# Mutations in a nanobody designed against a BrnT family toxin

The target was a BrnT family toxin from Pseudomonadota.

Target sequence: MDYIKKKEFEWDEDKNSKCKKLRGFQFKDITNAFLDPHRCITPDTRHDYGEERFELLAKHDEILFVVIYTFREEAIRIISARKANEREKKRYKNHAHYG

Starting nanobody, numbered sequentially like the target: QVQLVESGGGLVQAGGSLRLSCAASGFTFRINVMHWYRQAPGKEREWVAAISGSGALTHYADSVKGRFTISRDNAKNTVYLQMNSLKPEDTAVYYCNVNLLPIRSGNDNYWGQGTQVTVSA

All structures and changes in binding were predicted, not measured.

## R30G, T58I and L101D

After R30G, T58I and L101D, the binder showed a large predicted loss in affinity relative to the starting design. No reliable pose emerged. Binder R30 and T58 had only grazed the target, whereas L101 in CDR3 had rested on target I41 and F71. Placing a charge against that hydrophobic surface was a plausible, though not isolated, cause.

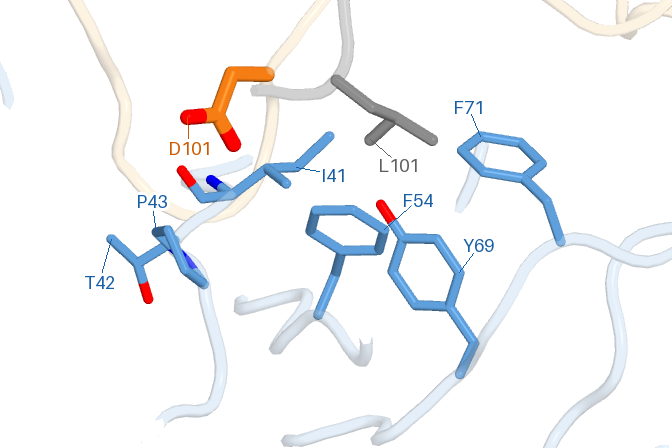
L101D overlaid on the earlier pose near target I41, F54 and F71, with the old side chain gray, the new one orange and target residues blue. Each close-up shows one of several predicted models, with close polar atoms joined by dashes; the text counts only contacts that most of the models share.

## I31L, S52R and N99L

Modelled binding was examined for the I31L, S52R and N99L variant, and the result was a loss relative to the running best. Binder I31 had contacted target F71, while S52 and N99 had hydrogen-bonded to target E8 and R39. The pose became uncertain, perhaps because arginine, despite complementing E8 in charge, was too bulky.

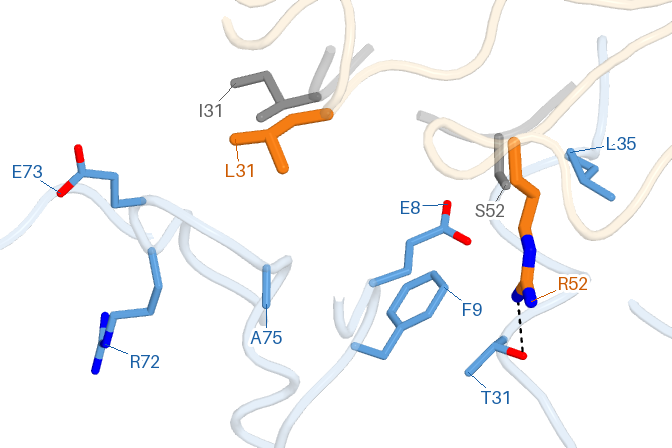
S52R and I31L with target E8, F9, L35 and E73.

## S54I, A56Y and L57S

Judged against the running best, S54I, A56Y and L57S conferred greatly diminished predicted binding. In CDR2, S54 had hydrogen-bonded to target E8, A56 had brushed it, and L57 had lain against target F9, T31 and L35. Removing both a hydroxyl and a hydrophobic contact may explain why no dependable pose remained.

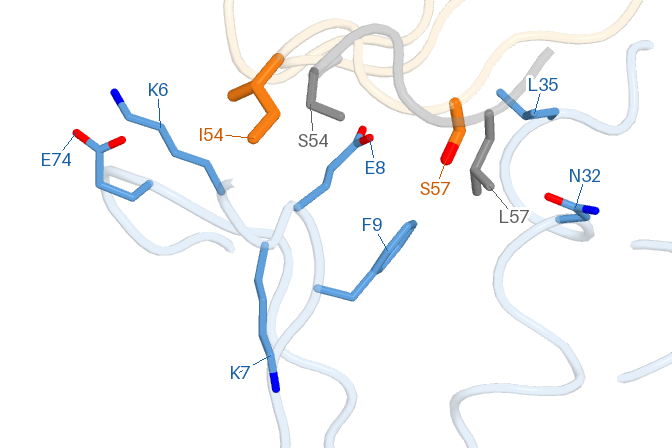
L57S and S54I with target E8, F9, N32 and L35.

## L57F

L57F seemed to diminish predicted affinity sharply. The complex could not be modelled with confidence. Since phenylalanine is also hydrophobic, the site beside target F9, T31 and L35 probably discriminated by size or shape.

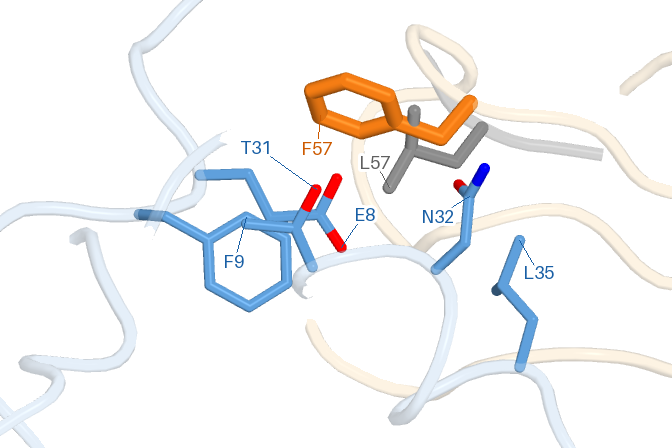
L57F beside target F9, T31 and L35.

## G55D

After G55D, the binder showed a large computed loss in affinity. No convincing pose was found, although binder G55 had made no steady contact. The CDR2 turn may have needed the backbone freedom of glycine.

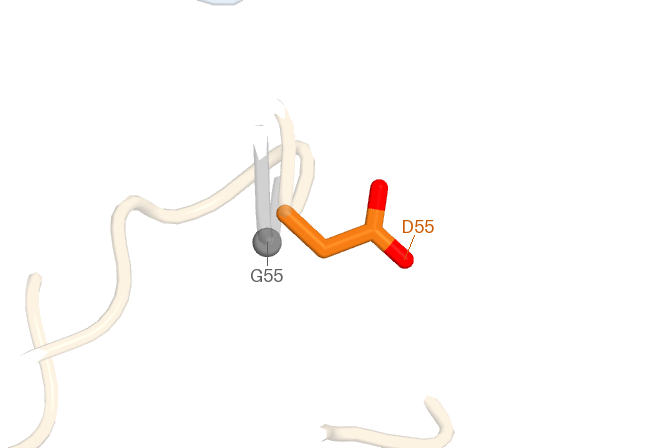
G55D, with no target residue close enough to be drawn.

## G55Y, N99W and N109F

For the G55Y, N99W and N109F variant, the predicted result was a large loss in binding. Binder N99 had engaged target R39, and N109 had skimmed target Y98. The pose was unresolved, and replacing G55 again might alone have sufficed.

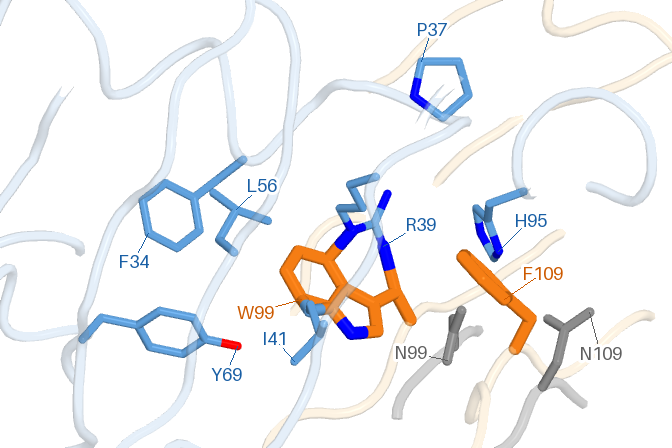
N99W and N109F with target F34, P37, R39 and I41.

## N99L

Judged against the running best, still the starting design, N99L conferred essentially no change in predicted binding and was not kept. Leucine still leaned on target R39 without the backbone hydrogen bond. That bond thus appeared dispensable, pointing to I31L or S52R in the earlier combination.

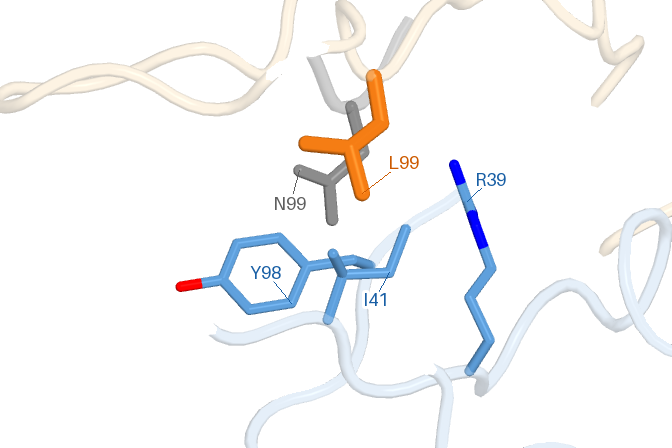
N99L beside target R39, I41 and Y98.

## H35Y

H35Y seemed to enhance predicted affinity greatly, and became the running best. The CDR1 histidine had contacted only target P37. Tyrosine spanned target L35, D36 and P37 and hydrogen-bonded to the D36 backbone, suggesting that its longer, hydroxyl-tipped ring suited this stretch. Binder V33 also gained contact with target R39, and N109 bonded to the target G99 backbone.

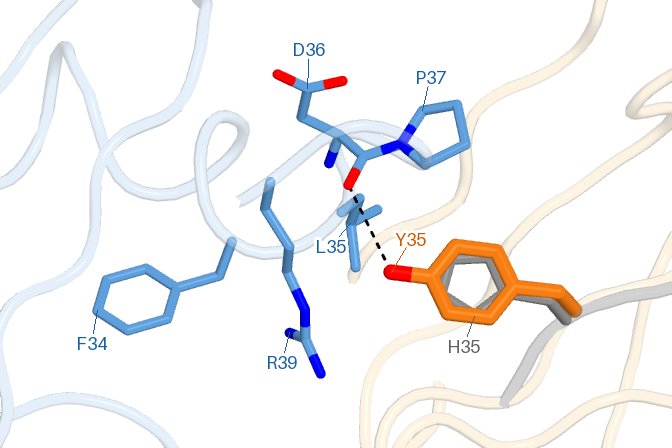
H35Y beside target L35, D36, P37 and R39.

## S52A, L57E and L101F

After S52A, L57E and L101F, the binder showed a large predicted loss in affinity relative to the running best. No trustworthy pose remained. The mutations removed a hydroxyl bonded to target E8, put a charge beside target F9 and L35, and enlarged the side chain facing target I41, F54 and F71. Any could have contributed.

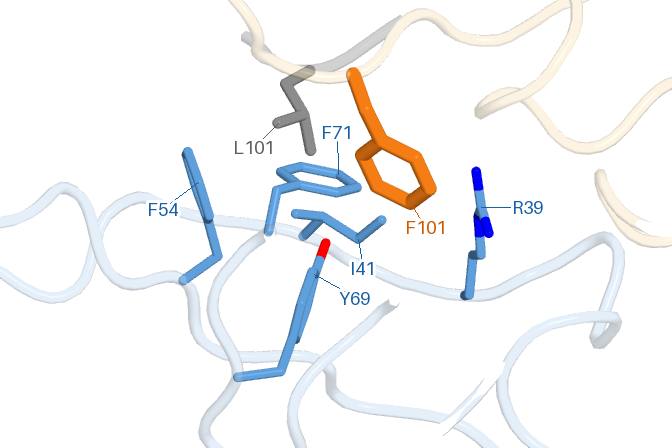
L101F overlaid on the earlier pose near target I41, F54 and F71.

## I31R, L57N and L101H

For the I31R, L57N and L101H variant, modelled binding fell below that of the running best. Binder R31 improved on a faint contact with target F71 and bonded to the target E73 backbone. N57 bonded to target E8 but left F9 and T31, while H101 kept target I41 but lost F54 and F71. The binder's N109 bond also disappeared. New hydrogen bonds apparently did not repay the lost packing.

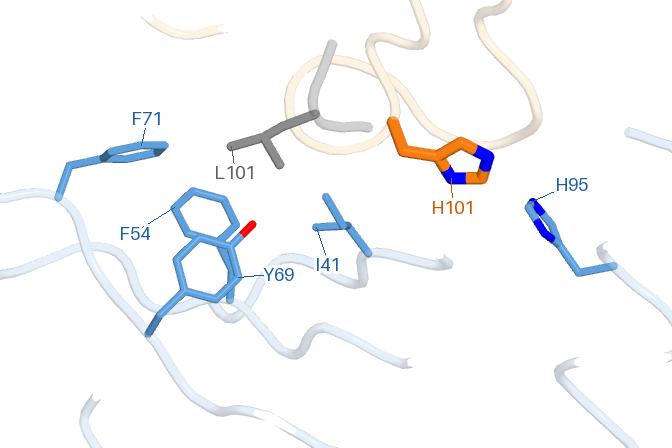
L101H beside target I41, F54, Y69 and F71.

## R30E, Y35I and I51R

Judged against the running best, R30E, Y35I and I51R conferred much weaker predicted binding. The pose was indeterminate. Binder R30 had formed a salt bridge with target E74, which glutamate would probably repel, and isoleucine could not reproduce the tyrosine's hydrogen bond. Binder I51 had scarcely reached target L35.

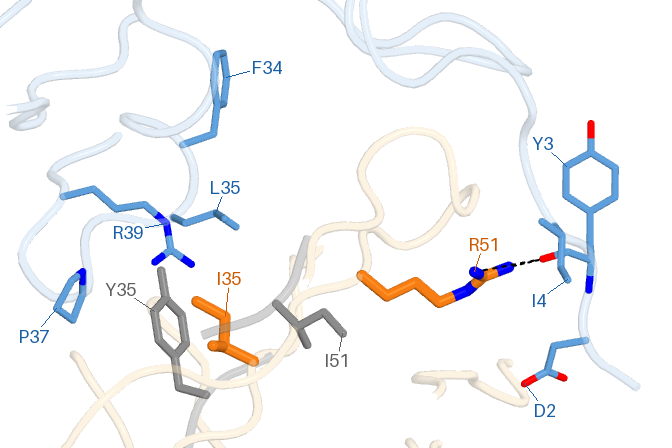
Y35I and I51R with target F34, L35, P37 and R39.

## Y35Q, S52D and S54T

Y35Q, S52D and S54T seemed to diminish predicted affinity severely. No credible pose was obtained. The binder lost its ring against target P37, and both serines bonded to target E8 were altered. Aspartate beside that glutamate was presumably unfavorable, although its effect was not separated.

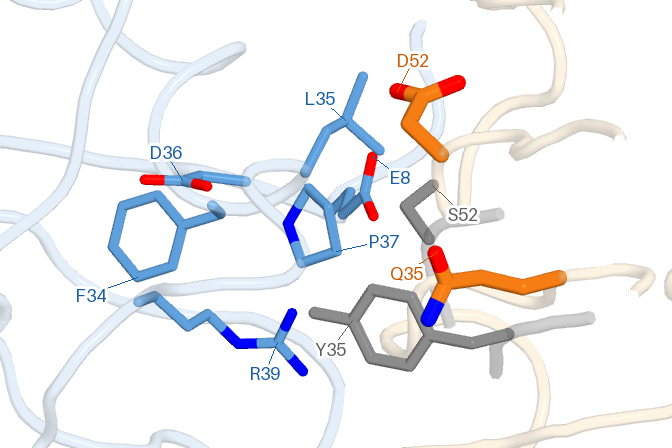
Y35Q and S52D with target E8, L35, D36 and P37.

## V33I, Y35H and N107S

After V33I, Y35H and N107S, the binder showed a predicted gain in affinity and became the running best. The pose shifted. Binder I33 contacted target F34 and L35, where valine had met L35 and R39, while H35 made only faint contacts and position 107 still made no steady ones.

Binder I31, P102 and I103 gained packing on target E74, F71 and I41, respectively, while P102 left I41 and the hydrogen bonds from binder N99 and N109 were lost. The new seating may have outweighed losing the tyrosine.

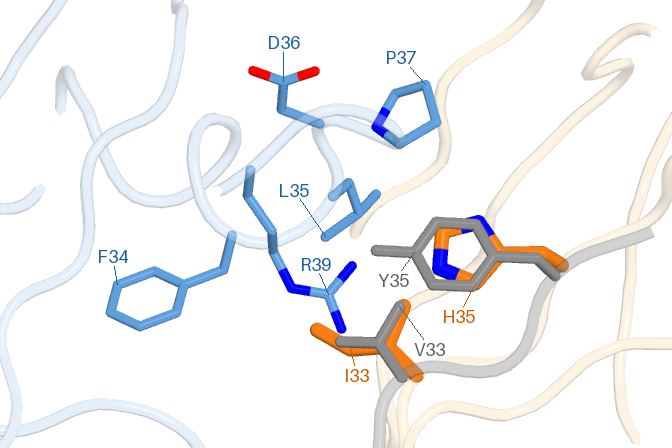
Y35H and V33I with target F34, L35, P37 and R39.

## H35Y, A56D and P102Y

For the H35Y, A56D and P102Y variant, the predicted result was a gain in binding, and all three mutations were carried forward. The restored Y35 lay against target L35, P37 and R39, hydrogen-bonding to R39 and the L35 backbone. Binder Y102 kept the proline's contacts with target F54 and F71 and added a hydrogen bond to target E52.

Binder N99 also regained its bond to target R39. D56 brought a like charge near target E8, so the tyrosines were likelier contributors, though no mutation was isolated here.

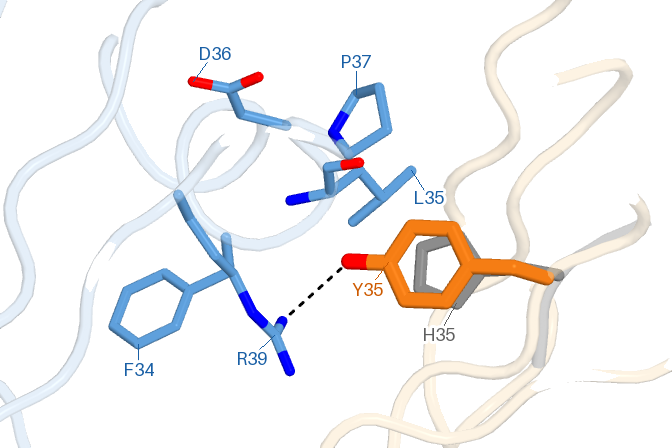
H35Y beside target F34, L35, P37 and R39.

## I33V

Judged against the running best, I33V left predicted binding about the same and was not adopted. Valine kept target L35 but lost F34, while binder L101 gained contact with target R39. The extra carbon of isoleucine appeared unnecessary in this background.

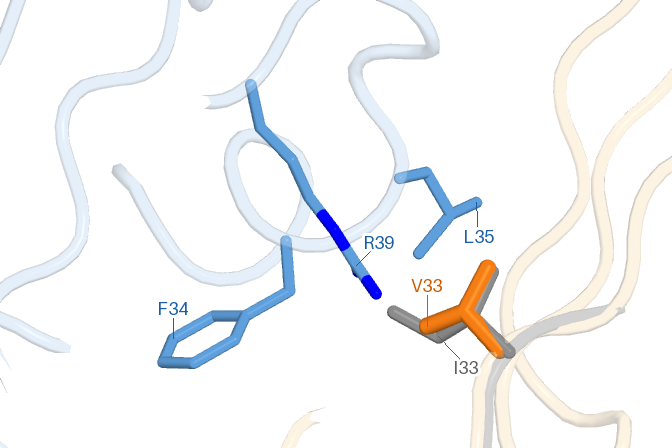
I33V beside target F34, L35 and R39.

## Y35H, I103R and S105R

Y35H, I103R and S105R seemed to diminish predicted affinity. Histidine lost both of the tyrosine's hydrogen bonds and only brushed target L35 and P37. Binder R103 loosened the isoleucine's packing on target I41, P43 and F54, position 105 still lacked steady contact, and binder L101 lost target F34.

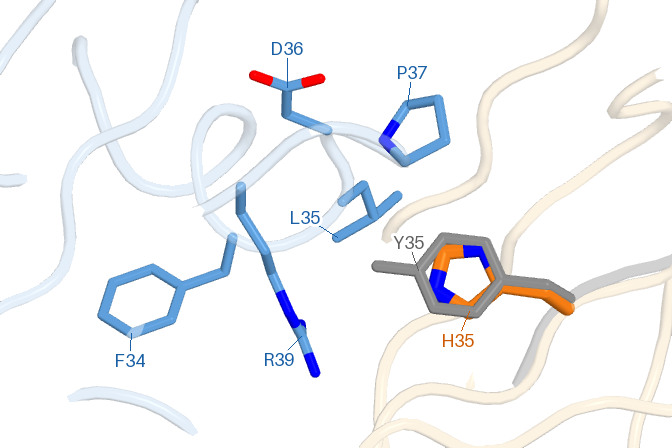
Y35H beside target L35, P37 and R39.

## I103R

After I103R alone, the binder showed predicted parity in affinity with the running best, which was retained. Arginine merely grazed target P43 and F54, so close packing here appeared optional. The preceding loss therefore more likely involved Y35H, although S105R was not excluded.

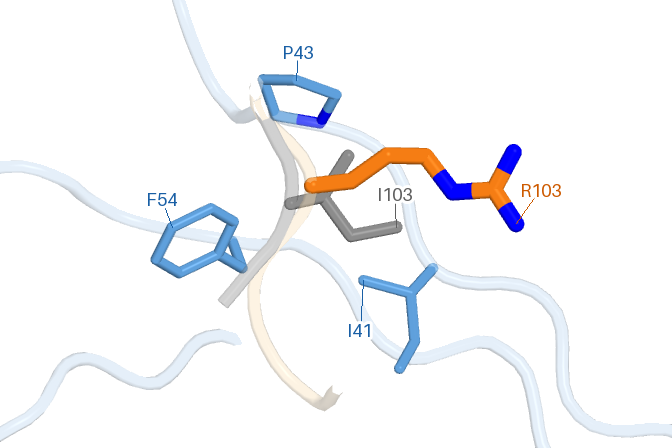
I103R beside target I41, P43 and F54.

## I31W, S52H and G53K

For the I31W, S52H and G53K variant, the result was a large loss in modelled binding. No pose could be assigned confidently. Binder I31 had rested on target F71 and E74, while S52 and the G53 backbone had bonded to target E8. Larger side chains may have crowded either site.

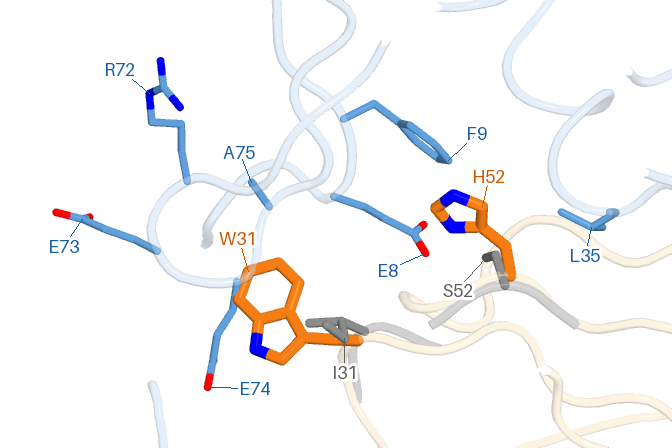
S52H and I31W overlaid on the earlier pose near target E8, F9 and E74.

## The final design and the target's preferences

The best design carried V33I, H35Y, A56D, P102Y and N107S. It had a confidently modelled interface and was predicted to bind far better than the starting nanobody.

Final sequence: QVQLVESGGGLVQAGGSLRLSCAASGFTFRINIMYWYRQAPGKEREWVAAISGSGDLTHYADSVKGRFTISRDNAKNTVYLQMNSLKPEDTAVYYCNVNLLYIRSGSDNYWGQGTQVTVSA

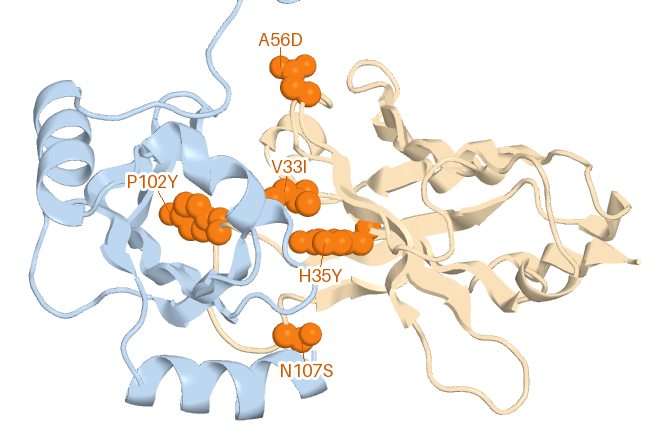
The final complex, with the target pale blue, the binder pale orange and side chains that differ from the start as orange spheres.

The predictions favored tyrosine at binder position 35, packing and hydrogen-bonding along target L35 to R39. It was the only mutation to give a gain alone, although histidine served in one shifted pose. Around target E8, they favored small CDR2 residues, with hydrogen bonds from S52, G53 and S54 and glycine at 55. Leucine suited position 57, against target F9, T31 and L35.

The target's hydrophobic surface around F54 and F71 was best met by binder L101 and Y102, with I31 also on F71. Binder R30 and R104 complemented target E74 and E52. Positions 33, 99 and 103 tolerated the single substitutions tried.

The predictions disfavored phenylalanine at binder position 57 and aspartate at 55. With less certainty, because these mutations came in combinations, they also argued against bulk or charge at 52 to 54, an acid at 30, and replacing either leucine at 57 or 101.